The starting design is a 73-residue minibinder that lies edge to edge with a strand of its target, a DUF6894 domain-containing protein from Methylobacterium.

Target: MPHYFIDLHDGAHHIQDKEGFEAANPDVARERVVGIMSAVAQGFQADADHQHCVAAVRDESGTVLFRARLSLNFDAAE

Starting binder: SKEKPYWLRFSLTLEHNGKEVGRLSVSFLKPKNSKTPHIASTVGTLNGKRSLMIVVVKENKIKVAEIIEIEDQ

Folding the sequences together gives this model.
């Protein structure tokens, strides 16, 4: 079964996934990333001008297969 | 004096080989320090599947950010 890793970056922190996880295909790995992004979003504070988190999904070779970006922005209304 | 409103934009995107392949994004107008709950939702495509994203902002915190896959018929 394919083995994948999900690394997280939020501009200030980098969390490298050392253990990874097994998934049947890249679509299952993408579903896990969506779940992780939902959990990360609940930690955001709406009073910051900008917050983000990027999840990079890579395989055993180190190849990044896809990225997910979560962002929160405040912009002044016109 | 009255608080000035801000656009709050909350988005999730997926990229493959530098190309965007999915996006869910909500925007709504709120005073930055508003204590009133603000709720927004959107439906879009994420990871090849229709998905609903629900965002609730209360007291400048995100209380609920749900991403729910919508089952195909």
């Amino acid at each position: 079964m394919p083995h994948y890793f999900i690394d997280l970056h939020d501009g200030a922190h980098h969390i490298q996934d050392k253990e990874g996880f097994e998934a049947a295909n890249p679509d299952v790995a993408r579903e896990r990333v969506v779940g992780i992004m939902s959990a990360v979003a609940q930690g955001f504070q709406a009073d910051a001008d900008h917050q983000h988190c990027v999840a990079a999904v890579r395989d055993e070779s180190g190849t990044v297969l896809f990225r997910a970006r979560l962002s929160l922005n405040f912009d002044a209304a016109e | 004096s009255k608080e000035k409103p801000y656009w709050l934009r909350f988005s999730l995107t997926l990229e493959h080989n530098g190309k965007e392949v999915g996006r869910l994004s909500v925007s709504f107008l709120k005073p930055k320090n508003s204590k009133t709950p603000h709720i927004a939702s959107t439906v879009g495509t994420l990871n090849g599947k229709r998905s609903l994203m629900i965002v609730v902002v209360k007291e400048n915190k995100i209380k609920v950010a749900e991403i729910i896959e919508i089952e195909d018929q």

None of these binders has been made or tested, so all structures and binding effects are predictions.

Binder strand 1, from P5 to E15, pairs antiparallel with the target backbone from A77 to R67. Its Y6, L8, F10, L12 and L14 cover a hydrophobic stripe that includes target F74, L72, L70 and A68. Binder strand 5 follows a target helix, setting I62 against target A41 and I67 against target V34. I'll call the best design so far the template, and every substitution is on the binder.

The first design has N47→D, at a loop residue resting against target R30. The predicted interaction gains strength over the start, so this becomes the template. D47 only grazes R30, which suggests that charge attraction matters more here than close packing.

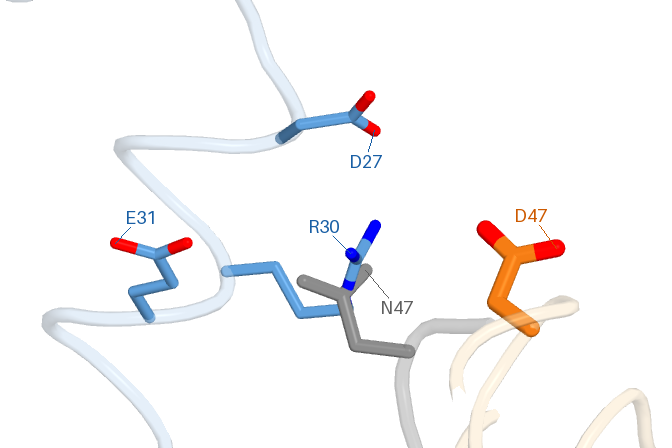
N47→D near target D27, R30 and E31, with the old side chain gray, the new one orange and target residues blue. Throughout, dashed lines are the polar contacts of just the one model drawn; the text counts only contacts that most of the models share.

K63→E reverses the charge of a strand 5 residue that brushes target Q42. It is likely neutral for binding, and the template stays. The glutamate is just as peripheral, probably too far out for its charge to matter.

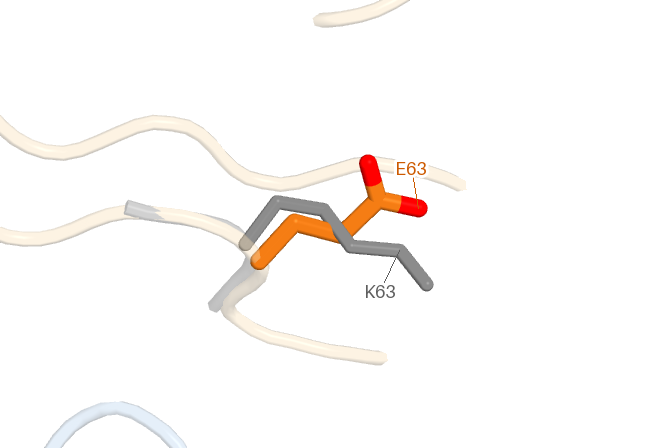
K63→E, with no target residue near enough to draw.

V64→S changes the next residue, which has no steady target contact. The model gives improved binding, and S64 is kept. The serine only skims target Q42, but backbone hydrogen bonds appear from binder I62 to target F44 and from binder N17 to target L65. Removing the branched valine may let the binder settle more closely.

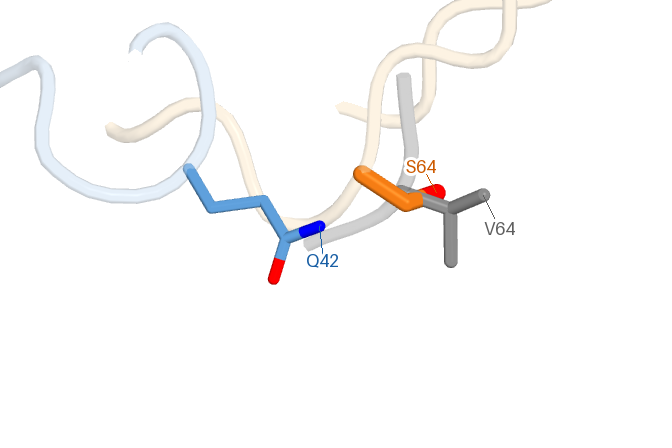
V64→S beside target Q42.

W7→Y/S64→D alters that serine along with a strand 1 residue backbone-paired to target D75. The binder is expected to bind just as tightly, and neither substitution is kept. Y7 preserves the pairing and D64 stays at the fringe of target Q42, so both positions seem to allow some variety.

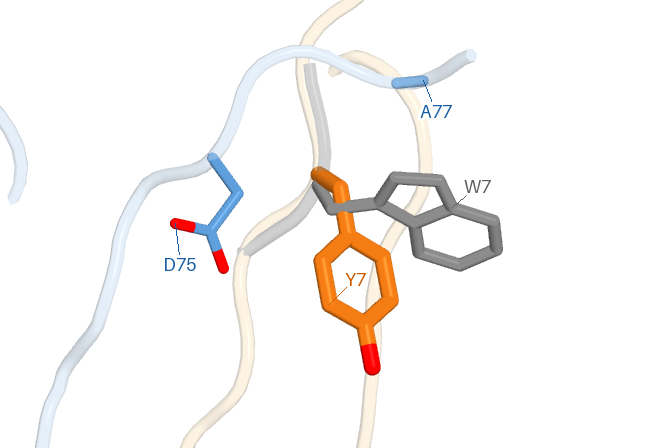
W7→Y with target D75 and A77.

K4→P replaces a loop lysine in marginal contact with target E78. The modelled interaction keeps the strength of the template, which stands. P4 makes no lasting contact, and binder P5 loses its hydrogen bond to target A77, apparently at little net cost.

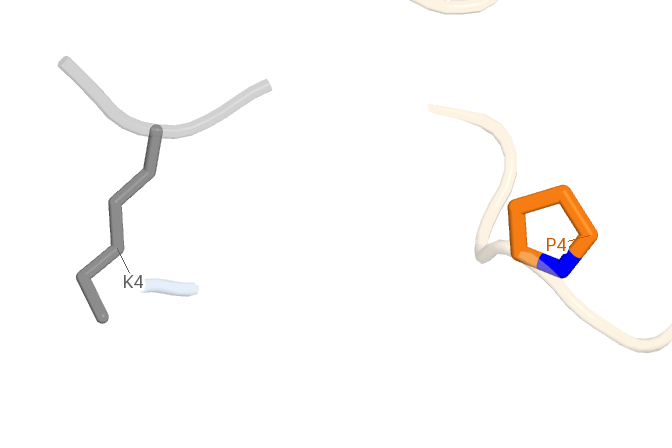
K4→P, with the old binder laid onto the new pose.

P5→L changes the beginning of strand 1, where the backbone bonds to target A77. It is likely beneficial for binding and joins the template. L5 pairs with the same residue, while binder E69 loses contacts with target R30 and E31, so the contacts don't explain the gain. Possibly leucine, free of proline's ring constraint, suits the strand better.

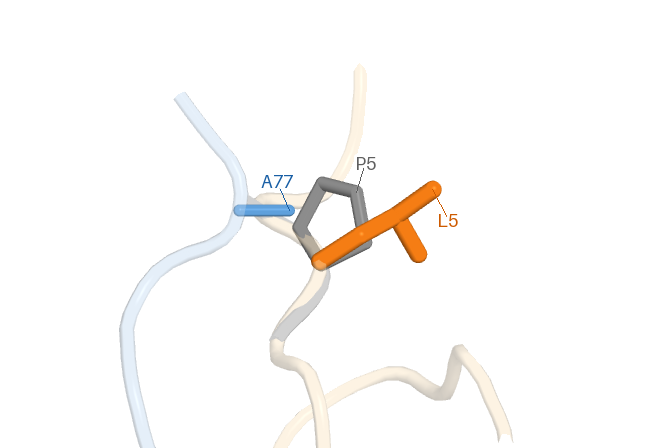
P5→L next to target A77.

A65→D/E69→N changes two residues facing the helix: A65 hydrogen-bonds through its backbone to target S38, and E69 sits near the like-charged target E31. The prediction is impaired binding, so the pair is dropped. D65 presses against target S38 and A41, N69 has no steady partner, and binder I62 loses its hold on target F44. Aspartate may crowd a spot that suits alanine, though either substitution could be responsible.

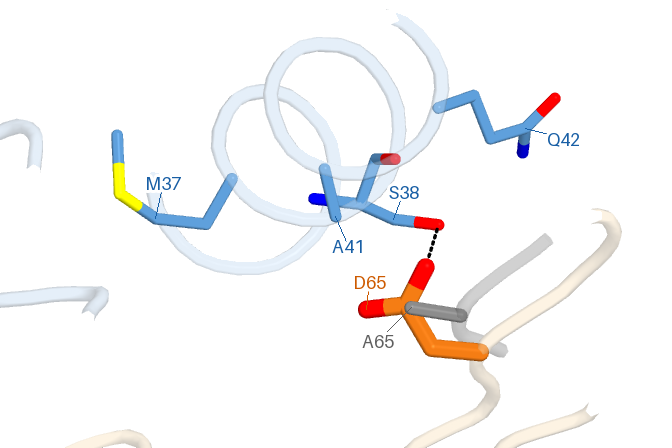
A65→D among target M37, S38, A41 and Q42.

E15→R affects a strand 1 residue with both backbone pairing and a salt bridge to target R67. Binding is expected to be just as tight, and E15 stays. The arginine loses the salt bridge but keeps the pairing, suggesting that the backbone does the main work here.

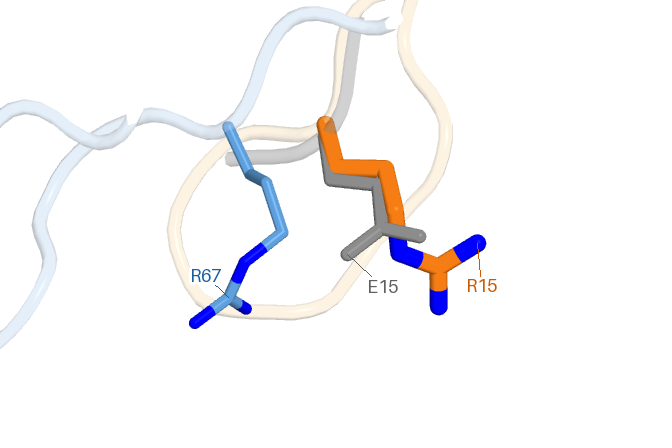
E15→R opposite target R67.

F10→L shrinks a central strand 1 side chain nestled among target A41, F44, L70 and L72. The computed interaction holds its strength, leaving the template unchanged. Leucine still reaches all but A41, which is probably enough hydrophobic cover, while binder I62 trades target F44 for Q42.

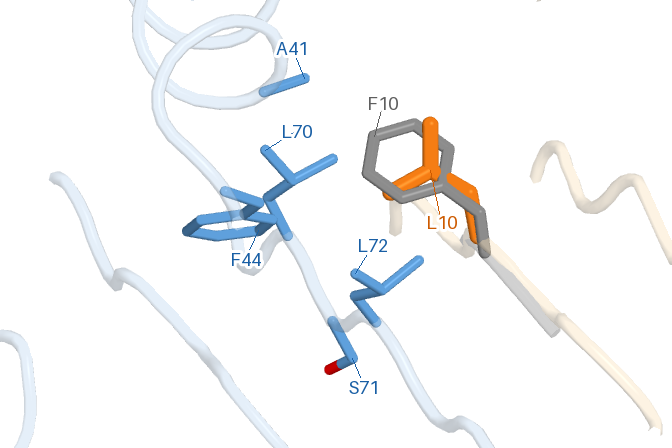
F10→L with target A41, F44, L70, S71 and L72.

F10→L/K63→E combines the substitution in that hydrophobic patch with the charge reversal near target Q42. The pair is likely neutral and is not carried forward. L10 again meets target F44, L70 and L72, and E63 remains on the margin, much as each does alone.

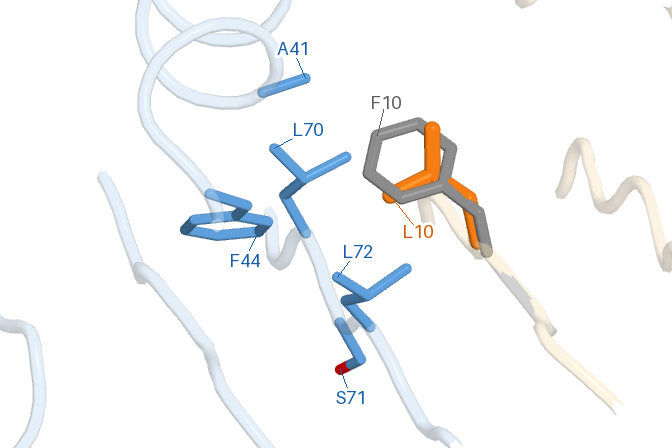
F10→L in the paired design, facing target A41, F44, L70 and L72.

K63→E comes up alone on the current template, where the lysine still just brushes target Q42. The model reports unaltered binding, so K63 stays. Binder K61 and I62 pick up contacts with target G43, but E63 itself hardly engages, which may be why little changes.

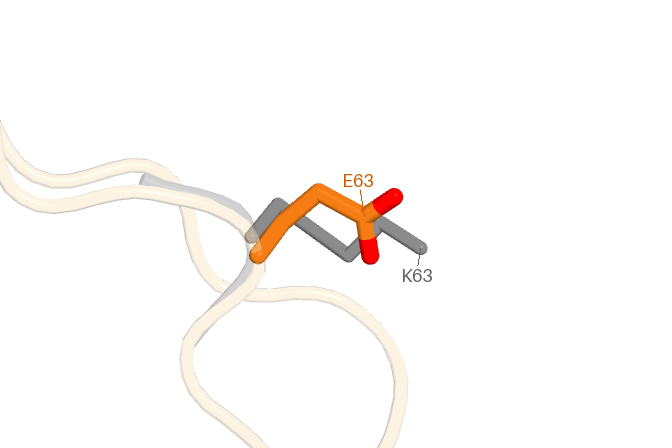
K63→E, with no target residue within drawing range.

W7→A/N60→F removes a tryptophan that lies against target A77 and pairs with D75, and replaces a loop asparagine that touches target F74 and pairs with A46. The binder is expected to bind far less tightly, and both are discarded. The two positions keep their backbone bonds and F60 leans on target A46, but binder Y6, N17 and K32 lose contacts with target D75, L65 and F74, respectively. Lost aromatic cover, added loop bulk or both could be the cause.

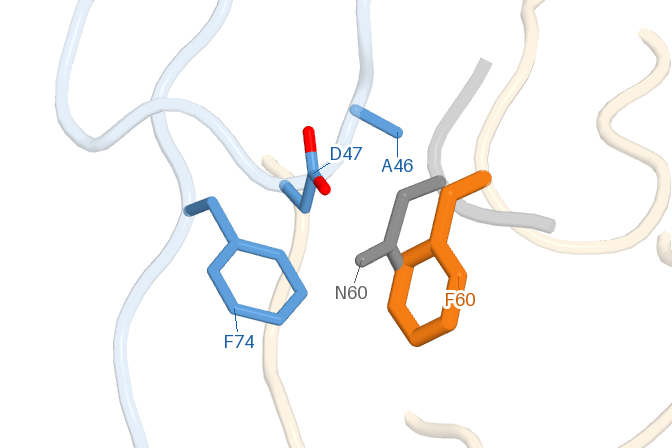
N60→F near target A46, D47 and F74.

V55→L enlarges a strand 4 residue with no steady target contact. The predicted interaction matches that of the template, which is retained. L55 doesn't reach the target either, and indirect changes may cancel out: binder S11 gains a hydrogen bond to target S71, while binder I62 loses its bond to target F44.

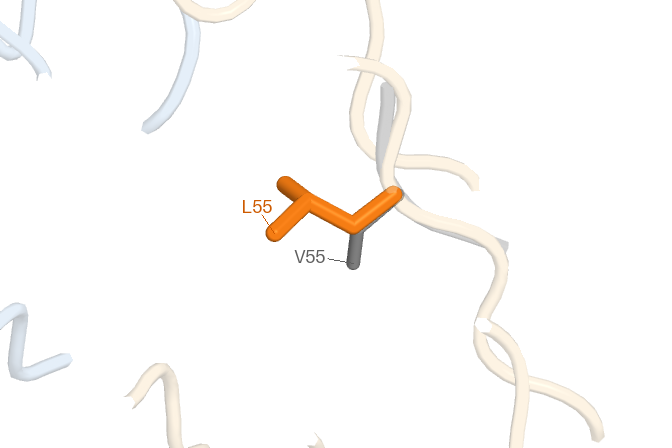
V55→L, with no target residue close enough to show.

Y6→I/K63→H replaces a strand 1 tyrosine spanning target F74, D75 and A76, plus the lysine near target Q42. This is likely neutral for binding, and neither is adopted. I6 contacts only target F74, and H63 skims target Q42 and G43. Covering F74 may be the main job of position 6.

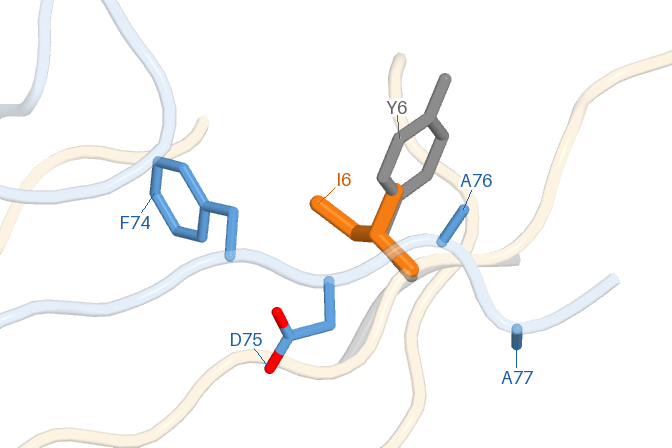
Y6→I alongside target F74, D75, A76 and A77.

L14→D/K32→Q changes a strand 1 leucine tucked against target R30, F66 and A68, and a loop lysine lying on target F74. The model shows severely impaired binding, so the template stands. D14 scarcely reaches target L65 and F66, Q32 loses steady contact, and the pose shifts, with binder L5 pairing to target D75 instead of A77. A charge in a largely hydrophobic site is the likely culprit, although its effect isn't isolated.

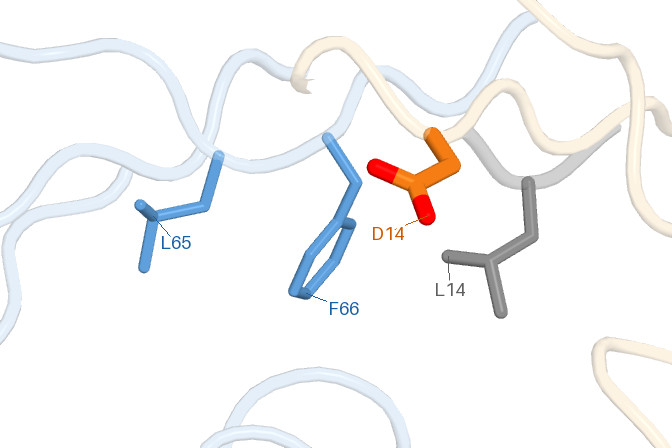
L14→D near target L65 and F66, with the old binder laid onto the new pose.

N17→D alters the loop residue just past strand 1, whose backbone bonds to target L65. The binder is expected to hold on equally tightly, and N17 stays. Aspartate makes the same bond, which presumably depends little on the side chain.

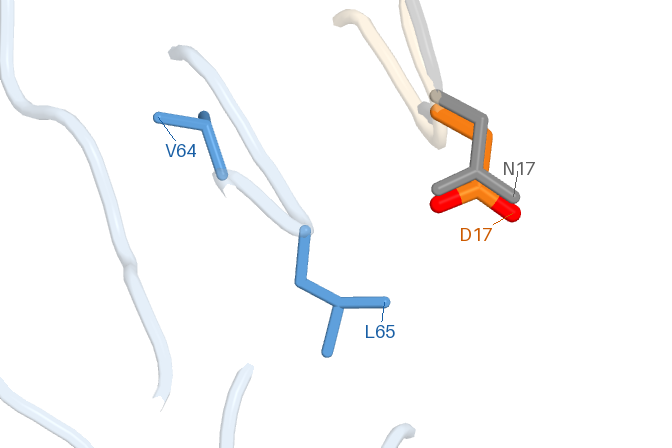
N17→D beside target V64 and L65.

F10→L/V55→L joins two substitutions seen separately, at the phenylalanine contacting target A41, F44, L70 and L72 and the valine that falls short of the target. The predicted interaction gains strength, making this the template. L10 keeps target F44, L70 and L72, and L55 just reaches L72. Binder I62 leaves target A41 for Q42 and A46, with a backbone hydrogen bond to Q42. Since neither substitution helps alone, the larger residue at 55 may complement the smaller one at 10.

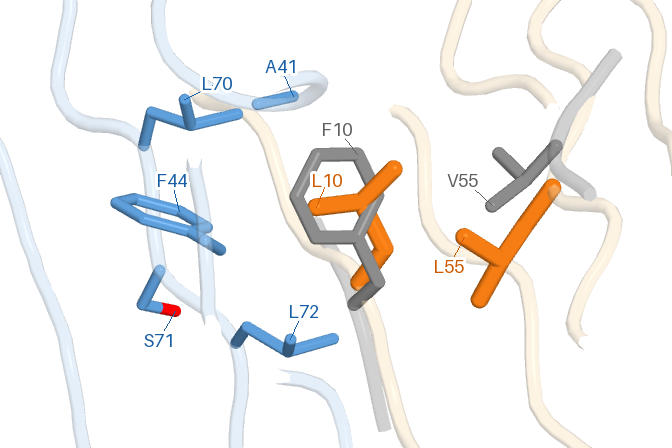
F10→L/V55→L with target A41, F44, L70, S71 and L72.

L10→H puts a polar ring in place of the leucine touching target F44, L70 and L72. It is likely neutral relative to the template, so L10 stays. Histidine gives up F44 but keeps both leucines and hydrogen-bonds to the backbone of target S71, which may offset the loss.

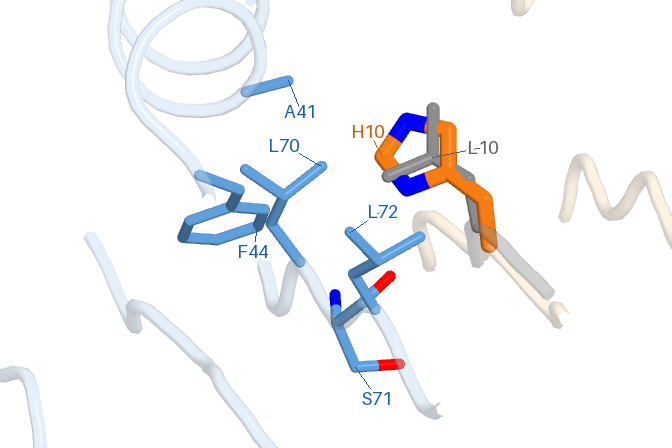
L10→H among target A41, F44, L70, S71 and L72.

The best design overall carries P5→L/F10→L/N47→D/V55→L/V64→S. It is predicted to bind far better than the start, with a confidently modelled interface.

Final binder: SKEKLYWLRLSLTLEHNGKEVGRLSVSFLKPKNSKTPHIASTVGTLDGKRSLMILVVKENKIKSAEIIEIEDQ

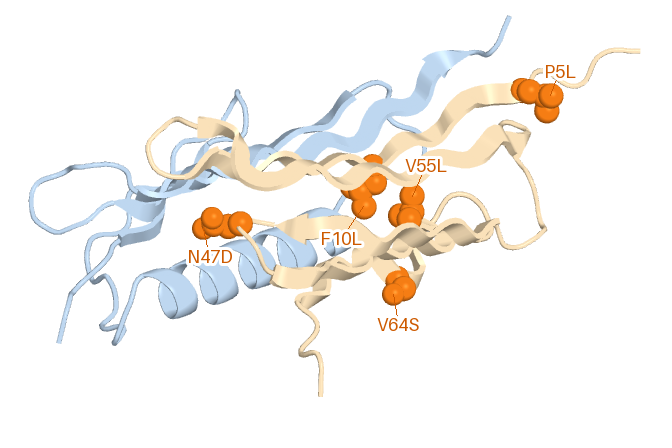
The final complex, with the target pale blue, the binder pale orange and side chains that differ from the start as orange spheres.

For this target, the predictions favor a binder whose residues 5 to 17 pair along the target backbone from A77 to L65, starting with leucine in preference to proline. Binder positions 6, 8, 10, 12 and 14 supply hydrophobic cover from target F74 to F66, although histidine is tolerated at 10. Leucines at 10 and 55 are favored as a pair. Along the target helix, the best model uses nonpolar binder I62, A65 and I67, a small polar residue at 64, and an aspartate at 47 that forms a salt bridge with target R30.

Charge changes at binder positions 15, 17 and 63 make little predicted difference. The substitutions to avoid are known only in pairs: aspartate at 14 with loss of K32, alanine at 7 with a bulky ring at 60, and, less severely, aspartate at 65 with loss of E69.